User: The target is an archaeal Lrp/AsnC family transcriptional regulator, possibly a single domain of it: MVVGYILIKTEAAKEHSVYERLKHIEEVVEVHALFGEYDFIVKLEAEDFNKLGEIVVDKIRAIDGVKDTETLTGPDTLSF

The starting binder is a nanobody: EVQLQASGGGLVQAGGSLRLSCAASGRTSRIAYTAWFRQAPGKEREFVTAIRWSDGSTSYTDSVKGRFTISRDNAKNTVYLEMNSLKPEDTAVYYCATSRVNTNLRLVGESDYNYWGQGTQVTVSS

This is the structural model for those sequences.
Amino acid sequence: MVVGYILIKTEAAKEHSVYERLKHIEEVVEVHALFGEYDFIVKLEAEDFNKLGEIVVDKIRAIDGVKDTETLTGPDTLSF
Amino acid sequence: EVQLQASGGGLVQAGGSLRLSCAASGRTSRIAYTAWFRQAPGKEREFVTAIRWSDGSTSYTDSVKGRFTISRDNAKNTVYLEMNSLKPEDTAVYYCATSRVNTNLRLVGESDYNYWGQGTQVTVSS
């Protein structure tokens, strides 16, 4: 399992409809509303980084009203 | 998929108390919130209360604050609603529902919840 954080910028007046779609995506485990340049940050859990990328493209960026996204992720097995 | 079983409803006189239970089964590791909604005859289903599983934080609609208490038993995957000082206007079918997604937003709408139980009838007579 890998984790990704996706910053989401929405079209004006589409914030609610995008939120409604985000919370029903199977791989989405957190959705937080933000102030500033981005409107949401979501936490995704996926099988691997290829699946993570597919979710971003096929399920998140495909939502009507999503203007832009930025994907933040790290290595599979990192410990400190 | 999560299955929910609501129970504990019944007939009670005004001023009385009831305890509802919502037992969860299936993919319960992904439950983030459990909520109670209610629907009175001829009315829309409305939010009553919710609890976050991770930290036990709670929220209540104004009309039940101080009278209703939501709690959880993580070991049994069960959420309880303790209803005290019941009034005739509390008469409704009570539904429990769960959400998989943690959020900094308030989860008071039906669309905020992924899985729903069967209702249990609560009737408060005067």

Where do they meet?

Model: The site spans the target's helix residues Tyr19, Glu20, Lys23 and His24, a loop including Ile25, Glu26 and Val28, and a strand from Val29 to Ala33, with Phe40 nearby. The nanobody reaches it mainly through CDR3, while two CDR1 arginines meet target Glu26. Numbering is sequential along each chain, not an antibody scheme. All structures and binding effects here are computational predictions, with no experimental measurement behind them.

User: What does Asn102Arg do in the binder's CDR3?

Model: It ranks about the same as the start, which remains the working design. Asn102 forms backbone-to-backbone hydrogen bonds with target Val29 and Val31. Arginine keeps both and adds packing and a salt bridge with target Glu30, apparently for no net benefit.

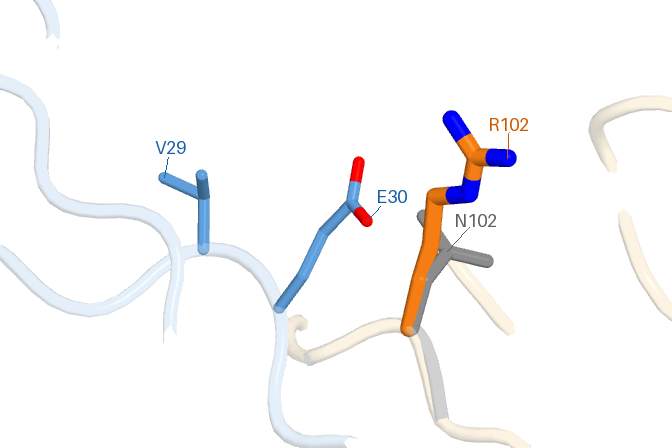
Asn102Arg beside target Val29 and Glu30, with the old side chain gray, the new one orange and target residues blue. The close-ups each come from a single predicted structure, whose polar contacts are dashed; some don't hold up in repeat predictions, and the text doesn't count them.

User: And Asn102Arg + Asn104Gln?

Model: Predicted affinity decreases sharply, and no reliable bound structure emerges. Binder Asn104 normally rests against target His32, hydrogen bonds to it through its own backbone, and also bonds to the backbone of target Ala33. Since Asn102Arg alone is neutral, suspicion falls on glutamine, whose extra carbon may misplace the amide.

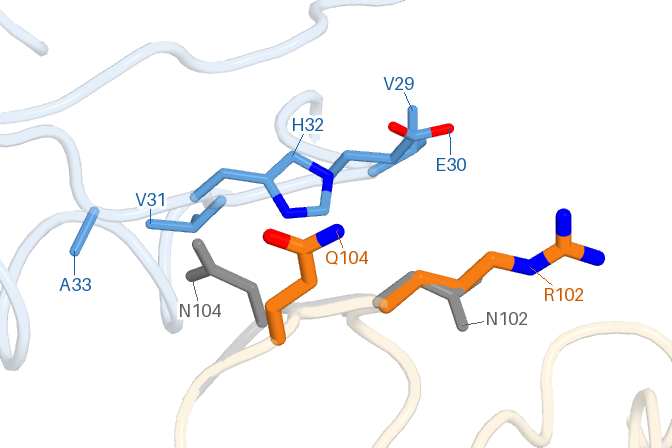
Asn102Arg + Asn104Gln with target Val29, Glu30, Val31, His32 and Ala33.

User: What about Thr103Phe, between those positions?

Model: This variant ranks far lower, with its placement on the target uncertain. Binder Thr103 hydrogen bonds to the backbone of target Val31. Phenylalanine has no hydroxyl to offer, and its ring may be too bulky so close to the strand.

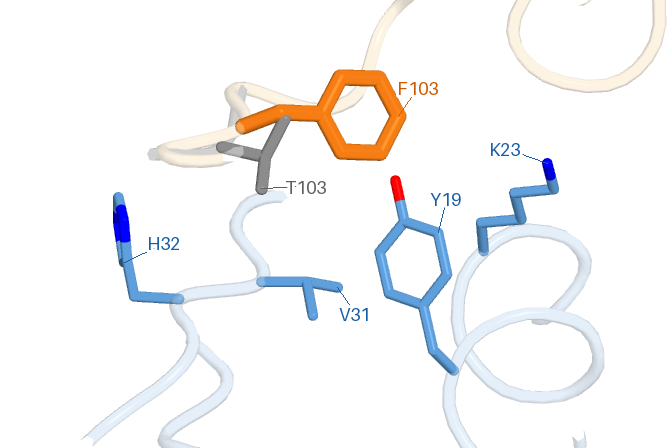
Thr103Phe with target Tyr19, Lys23, Val31 and His32.

User: How does Thr103Asn fare?

Model: It is computed to be strongly unfavorable, again without a dependable binding arrangement. Asparagine can form hydrogen bonds, but its reach and shape differ from threonine's. Polarity alone therefore seems insufficient to replace the contact with target Val31.

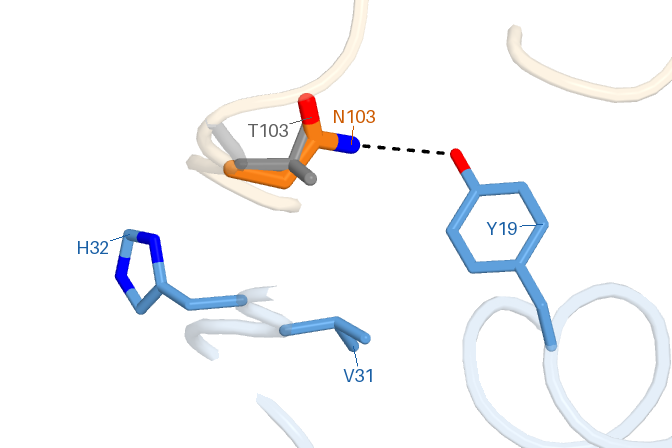
Thr103Asn with target Tyr19, Val31 and His32.

User: What happens with Thr103His + Asn104Trp?

Model: The pair is expected to reduce affinity greatly, and the complex cannot be modelled with confidence. Two small polar residues that bond along target Val31 to Ala33 become aromatic rings. Crowding is plausible, though the two effects cannot be separated.

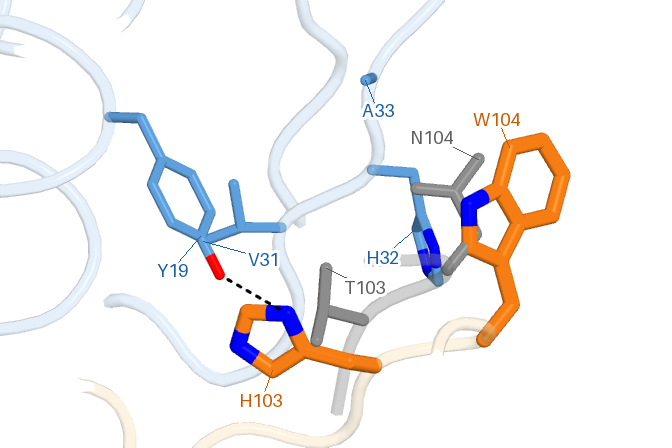
Thr103His + Asn104Trp with target Tyr19, Val31, His32 and Ala33.

User: And Asn102Asp + Arg106Pro?

Model: This ranks higher and becomes the working design. Asp102 keeps the backbone bonds to target Val29 and Val31, while binder position 106 has no consistent target contact before or after. These contacts do not explain the gain. Proline might stiffen CDR3 in a useful shape, but neither mutation is tested alone.

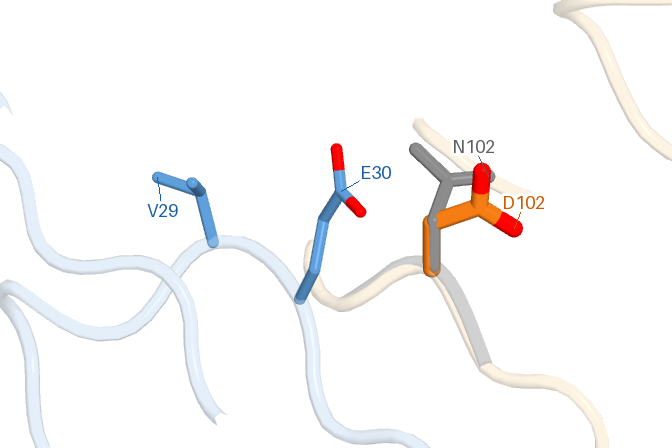
Asn102Asp beside target Val29 and Glu30.

User: On that design, what does Asn104Val + Asp112Asn do?

Model: Predicted affinity falls steeply, and no trustworthy complex results. Valine removes the amide that can bond to the backbone of target Ala33. Binder Asp112 lies near the like-charged target Glu20 but forms a salt bridge with target Lys23, so neutralizing it would give up an attraction along with a repulsion. Either mutation could be responsible.

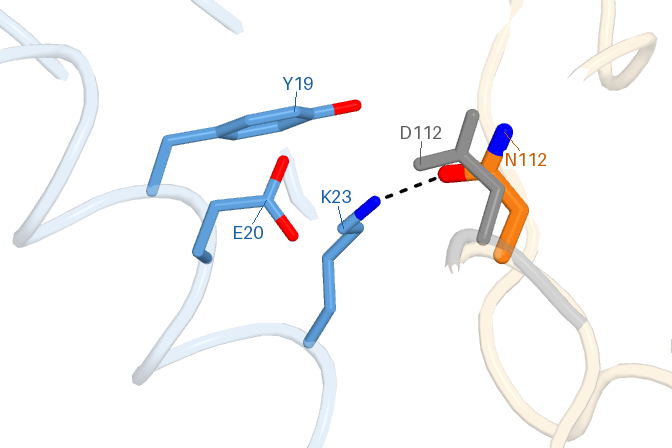
Asp112Asn with target Tyr19, Glu20 and Lys23.

User: What about Arg100Gln + Asn104Leu?

Model: The variant ranks much lower and has no well-defined position on the target. In the working design, binder Arg100 hydrogen bonds to the backbone of target His24, Ile25, Glu26 and Val28, and lies against Glu26. Shorter, neutral glutamine probably cannot match that, and leucine cannot reproduce Asn104's side-chain hydrogen bonding. Their individual costs are unknown.

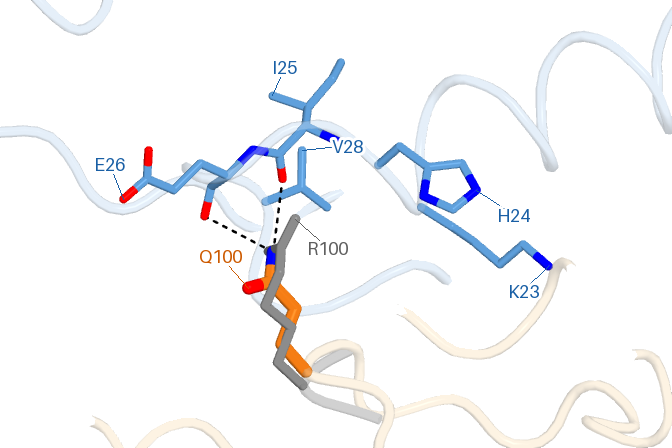
Arg100Gln with target Lys23, His24, Ile25, Glu26 and Val28.

User: Does Asp102Glu change anything?

Model: Predicted affinity is essentially unchanged, so Asp102 stays. Glutamate preserves both backbone bonds and adds packing against target Glu30. As with arginine, an extra side-chain contact here seems to count for little.

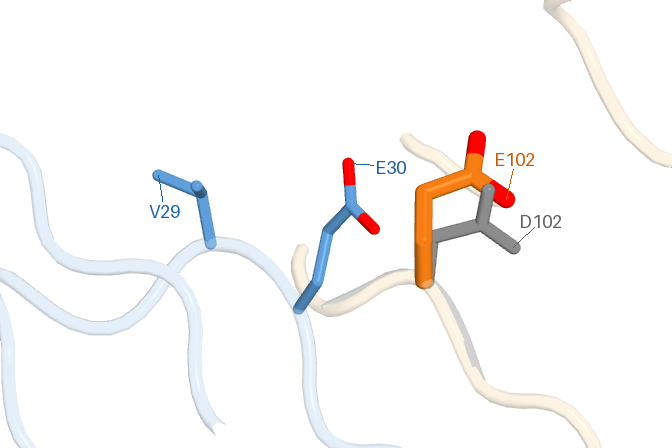
Asp102Glu beside target Val29 and Glu30.

User: What about Asn114His, further along CDR3?

Model: It is expected to enhance affinity and joins the working design. Binder Asn114 only grazes target Lys23 and His24, whereas histidine hydrogen bonds to the backbone of Lys23. Binder Arg30 and Arg100 also gain salt bridges with target Glu26. The benefit may come from both the new bond and a better seating of the neighboring loops.

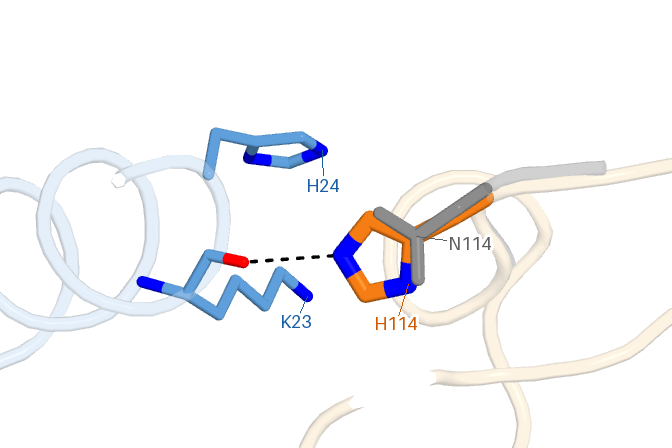
Asn114His with target Lys23 and His24.

User: And Leu107Ile?

Model: Predicted affinity increases, and this mutation is carried forward too. Binder Leu107 just brushes target Tyr19, and isoleucine makes no lasting target contact, while binder Arg30 gains packing against target Val29. The local contacts offer no explanation, though branching closer to the backbone might help shape CDR3.

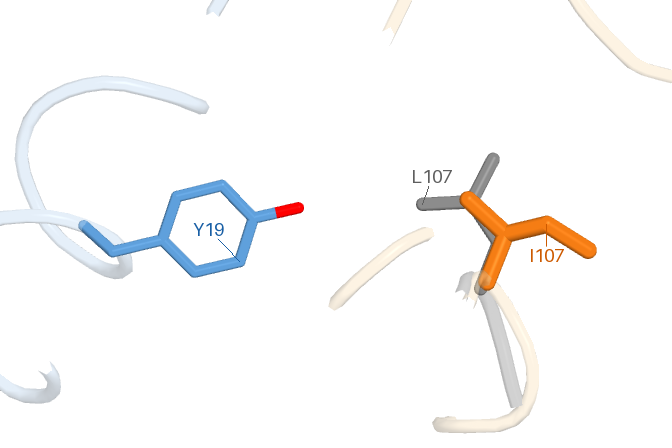
Leu107Ile near target Tyr19.

User: How does Thr103Ile + Leu105Ile compare?

Model: It ranks far below the working design, with no credible bound arrangement. Isoleucine at 103 lacks the hydroxyl for bonding to target Val31. Binder Leu105 nestles against target Tyr19 and Ala33, and its differently branched isomer may fit there less well. The pair does not show whether position 105 alone would tolerate it.

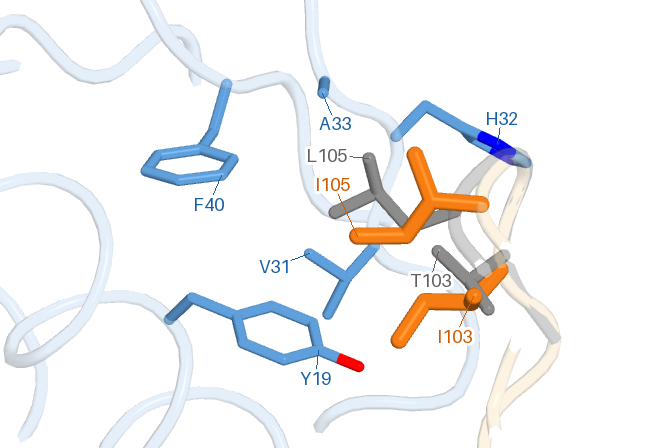
Thr103Ile + Leu105Ile with target Tyr19, Val31, His32, Ala33 and Phe40.

User: What does Asp102Glu do now that His114 and Ile107 are present?

Model: Once again it is computed to be about neutral, and it is not kept. Asp102 now sits close to the like-charged target Glu30. Glutamate relieves that and retains the backbone bonds, but binder Arg30 loses its packing on target Val29. These changes may cancel, or both may be minor.

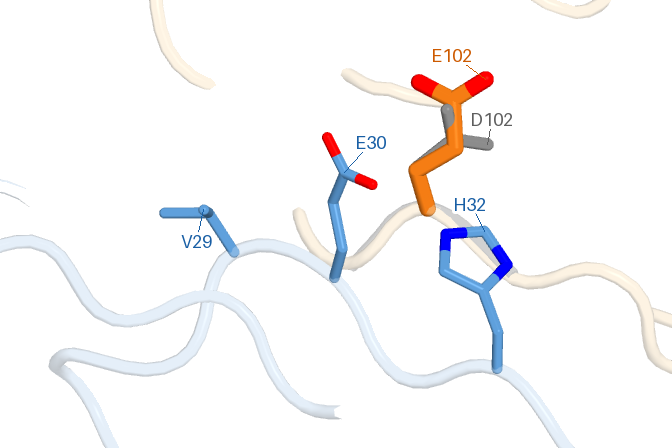
Asp102Glu with target Val29, Glu30 and His32.

User: And Arg100Leu + Leu105Ala?

Model: Together they are computed to be highly unfavorable. Binder position 100 trades its salt bridge with target Glu26 for a glancing contact with target Val29. Alanine at 105 still meets target Tyr19 but no longer reaches Ala33. Both the lost charge pairing and the reduced hydrophobic packing could contribute.

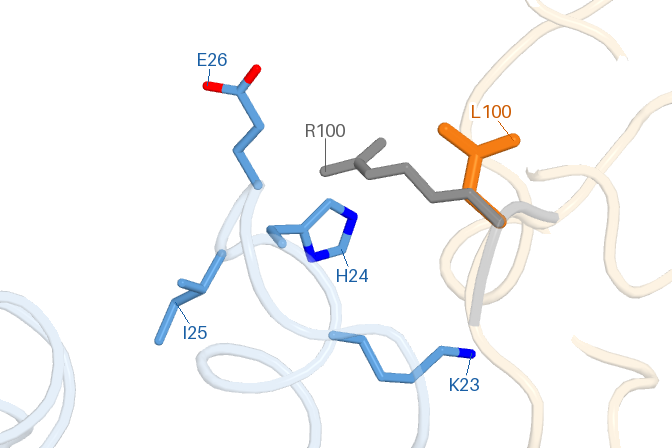
Arg100Leu with target Lys23, His24, Ile25 and Glu26.

User: What about Asp102Pro?

Model: Predicted affinity decreases substantially. Proline packs against target Glu30 and keeps the backbone bond to Val31, but the one to Val29 disappears, as fits a residue with no backbone NH. Binder Arg30 also loses its hydrogen bonds to the backbone of target Glu26 and Val28. Asparagine, arginine, aspartate and glutamate all keep both strand bonds, which suggests that this position depends mainly on its backbone.

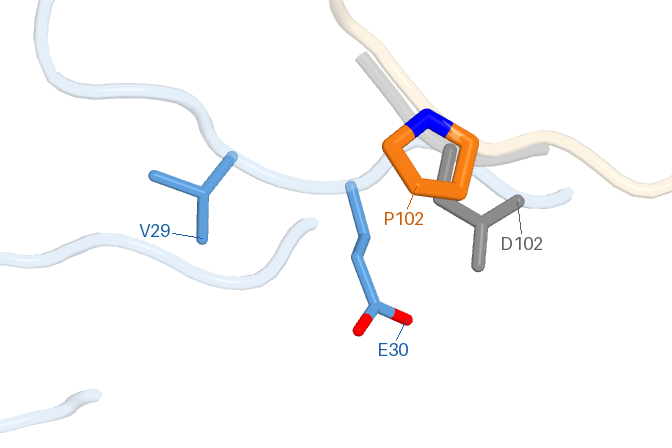
Asp102Pro beside target Val29 and Glu30.

User: How does Thr103Val rank?

Model: It ranks lower, though less severely than the other variants at this position, and Thr103 stays. Valine has nearly threonine's shape, with a methyl replacing the hydroxyl. It gains packing against target Tyr19 but loses the bond to target Val31, and binder Asn104 loses its backbone bond to target His32. This suggests that the right shape preserves some of the fit, while the hydroxyl helps hold the loop against the strand.

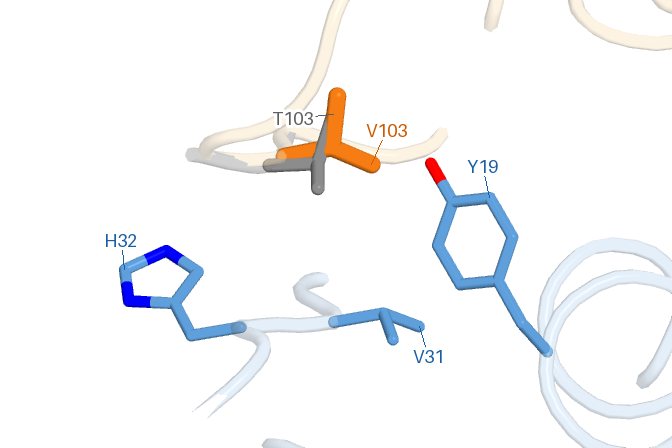
Thr103Val with target Tyr19, Val31 and His32.

User: Which design comes out best overall?

Model: The one carrying Asn102Asp + Arg106Pro + Leu107Ile + Asn114His. It ranks far higher than the start, and its interface is predicted with confidence.

Its sequence is: EVQLQASGGGLVQAGGSLRLSCAASGRTSRIAYTAWFRQAPGKEREFVTAIRWSDGSTSYTDSVKGRFTISRDNAKNTVYLEMNSLKPEDTAVYYCATSRVDTNLPIVGESDYHYWGQGTQVTVSS

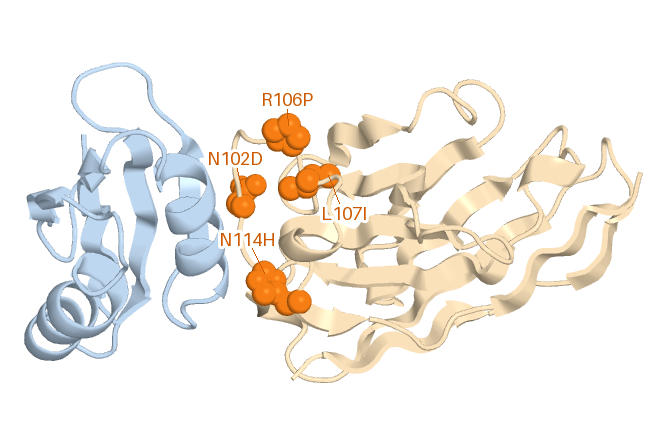
The whole final complex, with the target pale blue, the binder pale orange and side chains that differ from the start as orange spheres.

User: So what does this target want from a binder?

Model: The predictions favor a CDR3 that lies closely along the target strand from Val29 to Ala33. Binder position 102 needs a backbone free to hydrogen bond, and accepts neutral, positive or negative polar side chains. Position 103 favors threonine, for both its compact shape and its hydroxyl. Asparagine looks best at 104, although its replacements all come paired with other mutations. Binder Val101 and Leu105 supply the packing on either side, the first against target Lys23, Glu30 and Val31, the second against Tyr19 and Ala33.

Around that core, the favored design places arginines at 30 and 100 by target Glu26, Ser111 by target Glu20 and Lys23, Asp112 in a salt bridge with Lys23, and His114 against that lysine's backbone. Of these, only His114 is isolated by a single mutation. Ile107 and the Asp102 + Pro106 pair are also favored, possibly through loop shape.

The predictions argue against proline at 102 and against bulkier or nonpolar residues at 103. Less certainly, they also argue against replacing Asn104, removing the charge at 100 or shrinking Leu105.